A binder for this site on a DUF3806 domain-containing protein from Pseudomonadota faced a problem of mixed chemistry. Leucines and isoleucines lay among charged and polar side chains, across both helices and loops, so a nanobody had to cover greasy surface without leaving buried polar groups unpartnered. Every structure and effect described here was computed, and none was measured.

Target sequence: MIEVPTKEDLRQIALSLVHAQQTIAEILHAELDGSMRDLDLIQRALDSGVIDAEAEYTIQALGIAFGKVFVNADADYDWWMIEDEYGRDPAIRYLQSSLTFHPQDILIKRIEQGESVDVTELYEGLRSQLQEIIEGGVDGI

Starting nanobody: QLQLVESGGGLVQAGGSMRLSCAASRNISTFGVGWHRQAPGKQRELVAKIYETKTSYADSVKGRFTISRDNTKNTVYLQMNSLKVEDTAVYYCAALEIAIGETYWGQGTQVTVSS

Folding the sequences together gives this model.
Amino acid sequence: MIEVPTKEDLRQIALSLVHAQQTIAEILHAELDGSMRDLDLIQRALDSGVIDAEAEYTIQALGIAFGKVFVNADADYDWWMIEDEYGRDPAIRYLQSSLTFHPQDILIKRIEQGESVDVTELYEGLRSQLQEIIEGGVDGI
Amino acid sequence: QLQLVESGGGLVQAGGSMRLSCAASRNISTFGVGWHRQAPGKQRELVAKIYETKTSYADSVKGRFTISRDNTKNTVYLQMNSLKVEDTAVYYCAALEIAIGETYWGQGTQVTVSS
């Protein structure tokens, strides 16, 4: 079930963003601003070796910060909630279509598998592939 | 964690038909799946894409190629009809796990169309 975020849902997203900002400030003495520059800061934090690969909440919070860059760059994408048998999780959705993804999972799924992560390449690749799907048509719009 | 294996390529005469298969090692029903091709000395190009029930095609193959999927077999197909020499290329299957933004590629299968 795909739902508009409640006030509480938005507060939880905001808390993840605060945690991501605290992480960037501690490691890099820098600030996230929701722009494309944040991708480099996320990359440098991951490359620093300071973040434990098992620090799931922190890695997921950096994923939420990645998602904020995505939403800020394109008004056709926005925060939604997906509730299913496993829980209630934030997602980014294209308009009111079926096209959704979980930014909190993007980094951690790759790190769990031992993959190297190029954050900017990942962002641009995902945008390009989603655009190709959109050009072919999506349900719900 | 997802393996894609293409099959069905080979040599075919111009005007002929061929069906390519892309077998996935697990369920890809929620993925965006596409066929790409790369001719010698050229850049890789998207040929056909399927997401849910929607399909799209490059202009050069519209009306001749059909992408389809069988989710019970975790397999995506490319039916190629009225083949032309310019369709000669290595064909690659690609699948996007949209929920996590991960792209998987197969190894490719050669299609050669002789005049």

Residues are numbered sequentially along each chain, without an antibody numbering scheme. At the start, the binder's CDR2 loop lay against target Ser98, Leu99 and the stretch from Glu132 to Asp139, while its CDR3 loop reached target residues including His102, Arg110 and Gln129.

## Candidate 1

Lys49→Tyr + Ser56→His + Gly101→Gln was predicted to bind worse than the start. In CDR2, Lys49 had formed a salt bridge with target Glu132 and Ser56 had grazed target Gly136; in CDR3, the Gly101 backbone had hydrogen-bonded to target Arg110. The variant could not be placed reliably, so the loss of lysine's charge was only one possible cause.

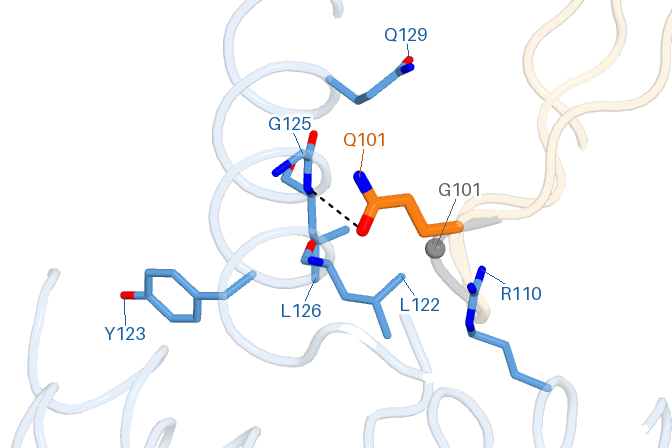
Binder Gly101→Gln, with the old residue in gray, the new one in orange, and target residues including Arg110, Leu126 and Gln129 in blue. The close-ups each come from a single predicted structure, whose polar contacts are dashed; the description keeps to bonds found in a majority of the models.

## Candidate 2

Gly101→Phe, made alone, was predicted to bind far more tightly and was carried forward. The backbone bond to target Arg110 survived, and the new ring settled against target Leu122, Gly125, Leu126 and Gln129. Covering this largely nonpolar helical patch, which glycine had no side chain to reach, probably outweighed the contacts lost by binder Tyr51 and Thr103.

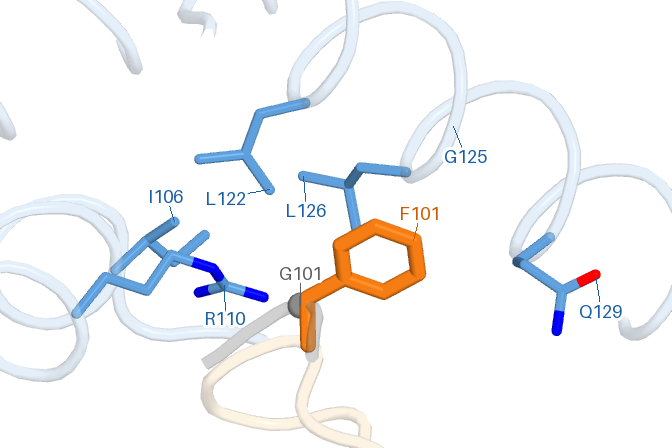
Binder Gly101→Phe with target Arg110, Leu122, Gly125, Leu126 and Gln129.

## Candidate 3

Lys54→Gly + Ala99→Pro was much less likely to bind than the best design so far, by the model. Binder Lys54 had rested on target Gly136 and Gly137, and binder Ala99 had shared a backbone hydrogen bond with target His102. Proline lacks an amide hydrogen and restricts the backbone, so it may have broken that pairing, but no dependable complex emerged and neither edit was tested alone.

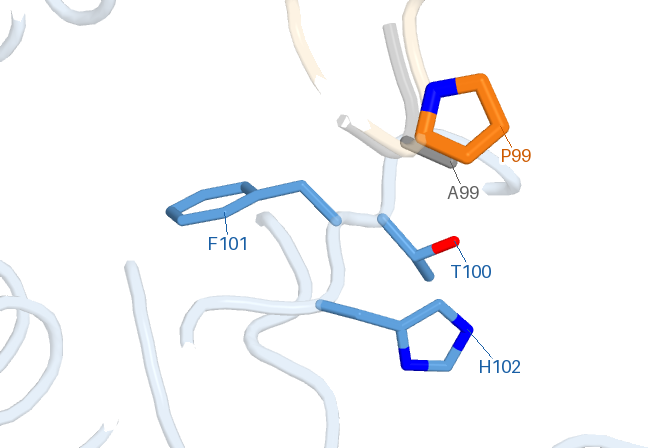
Binder Ala99→Pro with target Thr100, Phe101 and His102.

## Candidate 4

Tyr51→Met + Phe101→Leu + Glu102→Ser was predicted to diminish binding sharply. Methionine kept tyrosine's contact with target Ile133. Leucine still met target Leu126 and Gln129, but exchanged Leu122 and Gly125 for Leu130 and the target's own Phe101. Serine gave up a salt bridge to target Arg110, and the bridge from binder Lys49 to target Glu132 also disappeared. Altered packing and lost charge pairs could both have contributed.

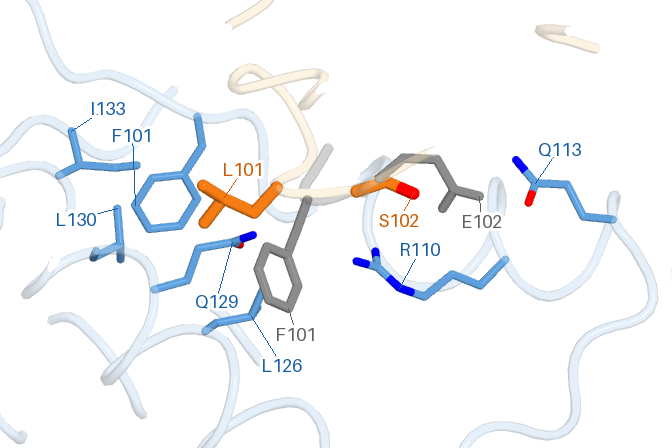
Binder Phe101→Leu + Glu102→Ser with target Phe101, Arg110, Leu126 and Leu130.

## Candidate 5

With Ile98→Leu, the nanobody was predicted to bind more weakly. This CDR3 side chain stayed on target Leu99 but traded Ile133 for Leu130, and binder Glu52 lost its hydrogen bond to the backbone of target Asp139. The two isomers differ in where they branch, suggesting that shape mattered here beyond hydrophobicity.

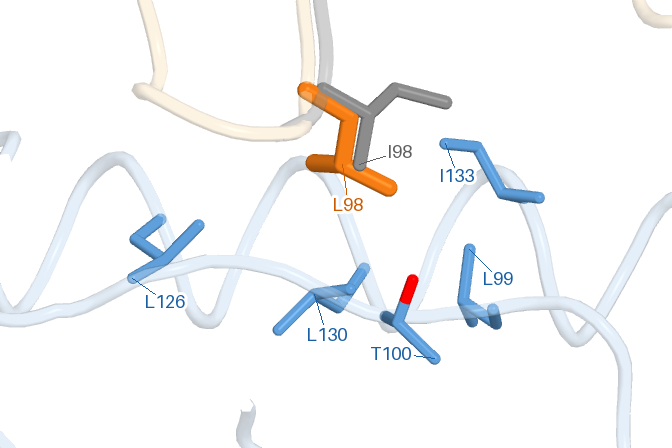
Binder Ile98→Leu with target Leu99, Leu130 and Ile133.

## Candidate 6

Lys49→Tyr + Ile100→Tyr + Phe101→Gln was predicted to be very damaging. The edits removed the charge paired with target Glu132, enlarged the side chain lying against target Lys109, and offered a polar amide to the target's leucine patch. Any of these could have hurt, and the binding geometry was too uncertain to distinguish them.

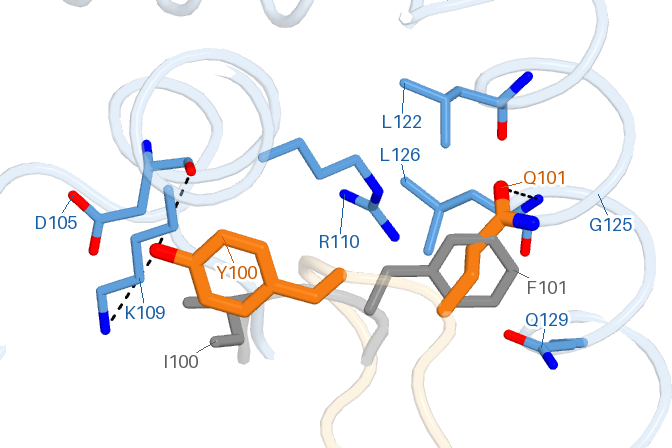
Binder Ile100→Tyr + Phe101→Gln with target Lys109, Arg110, Leu122 and Leu126.

## Candidate 7

Phe101→Met made binding far less likely, by the model. No trustworthy arrangement of the two proteins remained. Methionine is hydrophobic but flexible, and it may have been a poor substitute for a flat, rigid ring over target Gly125 and the neighbouring leucines. Lost packing was probably not the whole explanation, since the start had held a defined position with only glycine here.

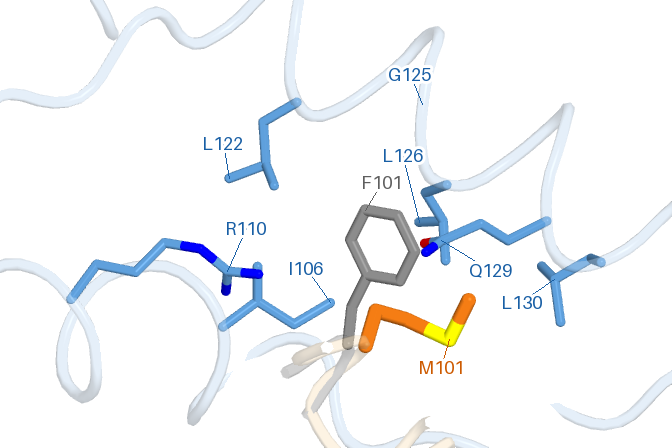
Binder Phe101→Met with target Leu122, Gly125, Leu126 and Gln129.

## Candidate 8

Weaker binding was predicted for Tyr51→Asn. The tyrosine had leaned on target Ile133, which the shorter asparagine scarcely reached. Next door, binder Glu52 lost its hydrogen bonds to target Ser98 and Asp139. The ring may therefore have helped to seat CDR2, and added CDR3 contacts with target Ile106 and Leu130 apparently did not compensate.

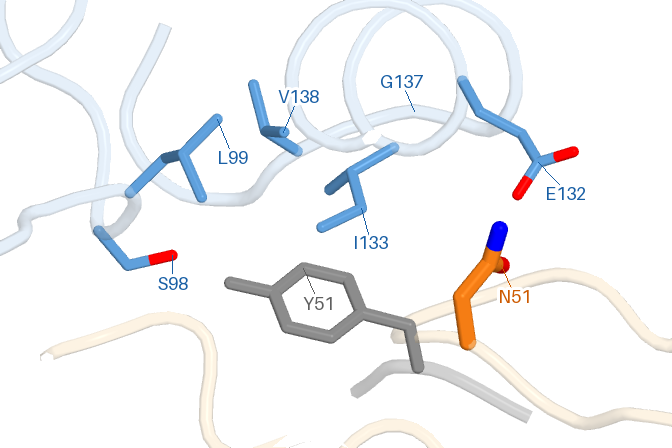
Binder Tyr51→Asn with target Ser98, Ile133 and Val138.

## Candidate 9

The pair Ala99→Tyr + Ile100→His was predicted to bind far worse. The original residues had made backbone hydrogen bonds to target His102 and Arg110, with the isoleucine against target Lys109. Two rings may have crowded this closely held part of CDR3, although the variant gave no reliable structure in which to check.

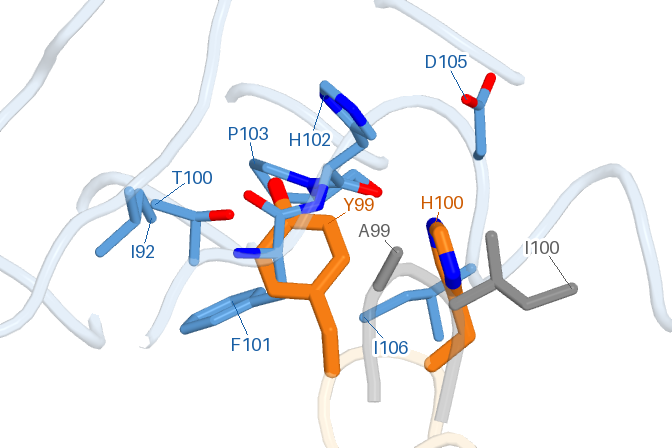
Binder Ala99→Tyr + Ile100→His, laid onto the earlier design's pose, with target His102, Asp105 and Ile106.

## Candidate 10

Lys54→Ile + Ile100→Val + Phe101→Leu greatly diminished predicted binding. A branched side chain replaced the lysine beside target Gly136 and Gly137, and smaller ones replaced those on target Lys109 and the leucine patch. The new contacts could not be established. Leucine at binder position 101 had now appeared in two poor candidates, both times with other edits.

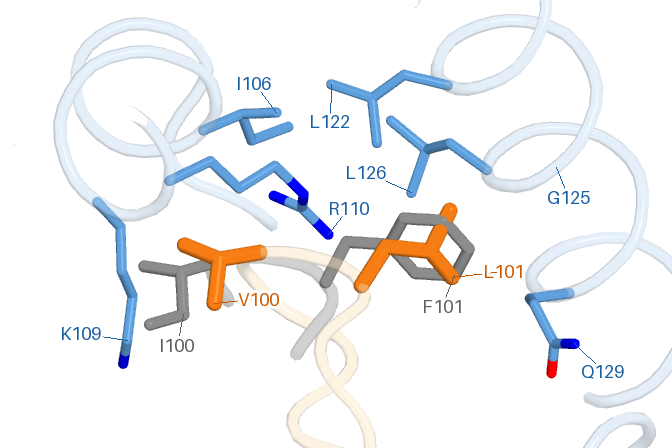
Binder Ile100→Val + Phe101→Leu with target Lys109, Arg110, Leu122 and Leu126.

## Candidate 11

Ala99→Asn + Ile100→Asp + Phe101→Tyr was predicted to bind much more weakly. All three edits added polarity to the segment whose backbone had bonded to target His102 and Arg110. Stripping water from the new groups may have been costly, but without a credible placement no single edit could be blamed.

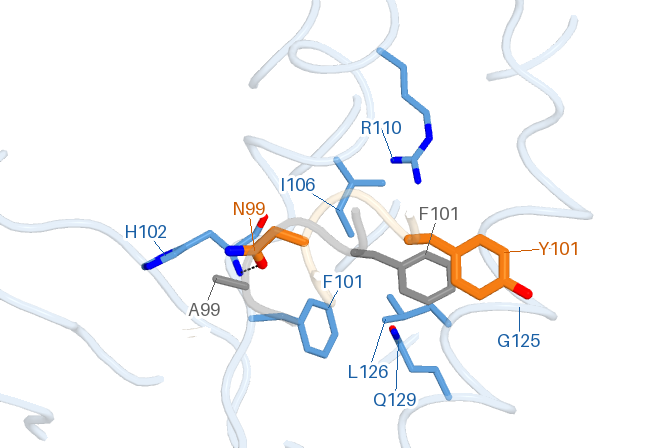
Binder Ala99→Asn + Phe101→Tyr with target His102, Arg110, Gly125 and Leu126.

## Candidate 12

Gly32→Asn + Glu102→Gln + Thr103→Arg was predicted to boost binding, and all three edits joined Phe101 in the best design so far. Asn32 brought CDR1 against target Ile133 and Arg103 hydrogen-bonded to target Gln129, where neither predecessor had a lasting contact. Gln102 surrendered the salt bridge with target Arg110 but also removed a negative charge near target Glu115. The gain could have come from new contacts, reduced repulsion or both.

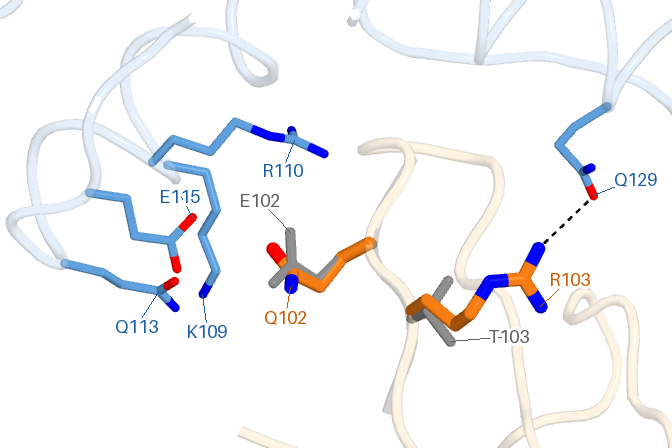
Binder Glu102→Gln + Thr103→Arg with target Arg110, Gln113, Glu115 and Gln129.

## Candidate 13

Asn32→Tyr + Arg103→Gln was predicted to be advantageous, and both edits were kept. Tyrosine retained the contact with target Ile133, lay against target Glu132 and hydrogen-bonded to it. Gln103 lost the arginine's bond to target Gln129 and found no stable partner. The contacts pointed to tyrosine as the likelier contributor, though this candidate did not separate the two.

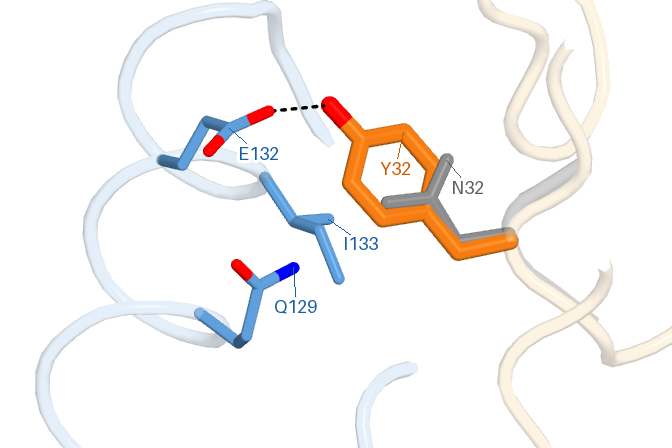
Binder Asn32→Tyr with target Gln129, Glu132 and Ile133.

## Candidate 14

For Tyr32→Phe, the prediction was far weaker binding. The ring still met target Ile133, but both the hydrogen bond and the packing with target Glu132 vanished, as did the contact of binder Tyr51 with target Val138. Because the edit removed only a hydroxyl, it suggested that this group's bond to the glutamate was an important anchor.

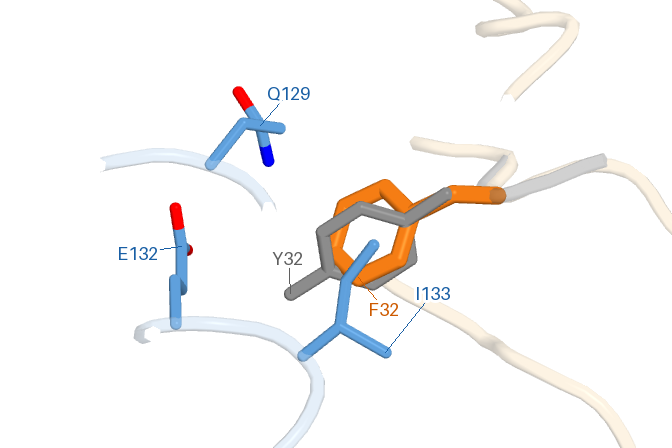
Binder Tyr32→Phe with target Gln129, Glu132 and Ile133.

## Candidate 15

Gln102→Asp left the design less likely to bind, by the model. Glutamine had only brushed target Arg110, and aspartate likewise skimmed Arg110 and Gln113 without forming a salt bridge. Binder Phe101 even gained a contact with target Ile106, so the contacts did not explain the decline.

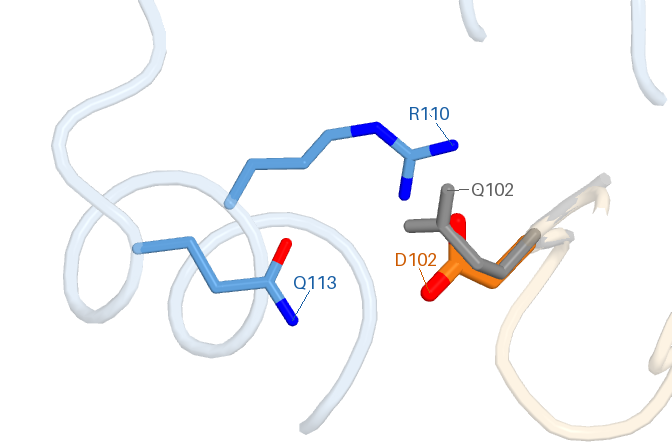
Binder Gln102→Asp with target Arg110 and Gln113.

## Candidate 16

Phe101→Asp was predicted to be severely damaging. A small, charged side chain replaced the ring that had covered target Leu122, Gly125, Leu126 and Gln129, and the nanobody's position became uncertain. A carboxylate is costly to bury against leucines, which plausibly added to the loss of packing.

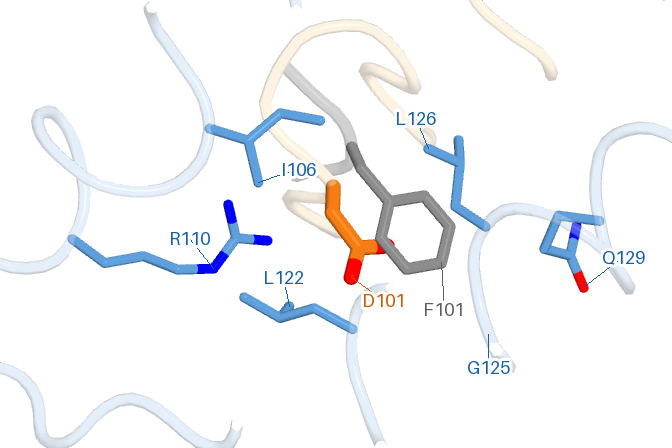
Binder Phe101→Asp, laid onto the earlier design's pose, with target Leu122, Gly125, Leu126 and Gln129.

## Candidate 17

Thr30→Asn + Tyr32→Leu + Ile98→Pro was predicted to bind much worse. Binder position 30 had no consistent contact before or after. Leu32 reached target Ile133 but no longer Glu132, while Pro98 made only glancing contact with target Leu99 and Ile133, where isoleucine had packed. Both losses echoed earlier single edits at these positions, though their shares here were unknown.

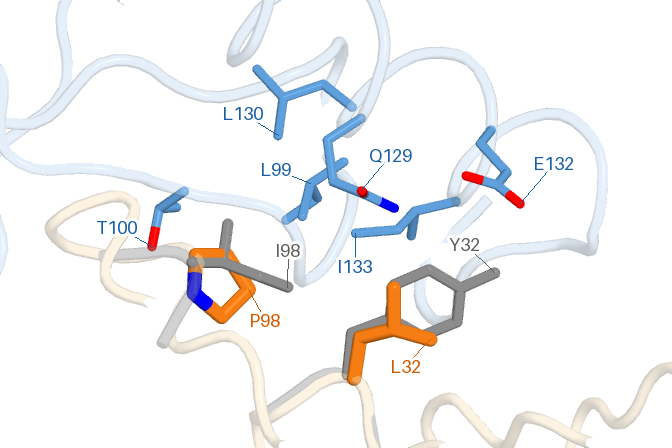
Binder Tyr32→Leu + Ile98→Pro with target Leu99, Glu132 and Ile133.

## The resulting design

Candidate 13 was the best overall and was predicted to bind far better than the start, with a confidently modelled interface. Its net edits were Gly32→Tyr + Gly101→Phe + Glu102→Gln + Thr103→Gln.

Final sequence: QLQLVESGGGLVQAGGSMRLSCAASRNISTFYVGWHRQAPGKQRELVAKIYETKTSYADSVKGRFTISRDNTKNTVYLQMNSLKVEDTAVYYCAALEIAIFQQYWGQGTQVTVSS

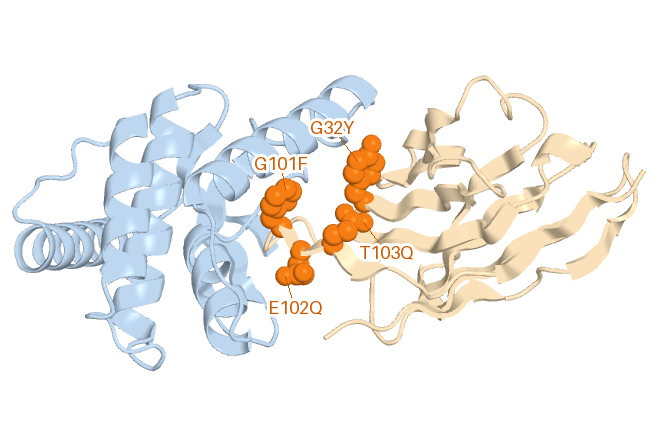
The whole final complex, with the target in pale blue, the binder in pale orange, and side chains that differ from the start as orange spheres.

## What this target wants

The predictions most clearly favored two aromatic residues with different jobs. Binder Phe101 covered the helical patch at target Leu122, Gly125, Leu126 and Gln129, where glycine, methionine and aspartate each fared far worse. Binder Tyr32 supplied both a ring for target Ile133 and a hydroxyl for target Glu132, and the ring alone was a poor replacement. Single edits also favored binder Ile98 over leucine and Tyr51 over asparagine, both beside target Ile133.

The favored designs kept binder Lys49 paired with target Glu132, binder Glu52 bonded to target Ser98, and the backbone of binder residues 99 to 101 bonded to target His102 and Arg110, though no edit tested these bonds in isolation. At binder position 102, neutral glutamine was preferred to aspartate despite the nearby target arginine, and position 103 needed no lasting contact. On the weaker evidence of combined edits, the predictions argued against proline at binder positions 98 and 99, and against bulky rings or polar side chains in place of Ala99 and Ile100.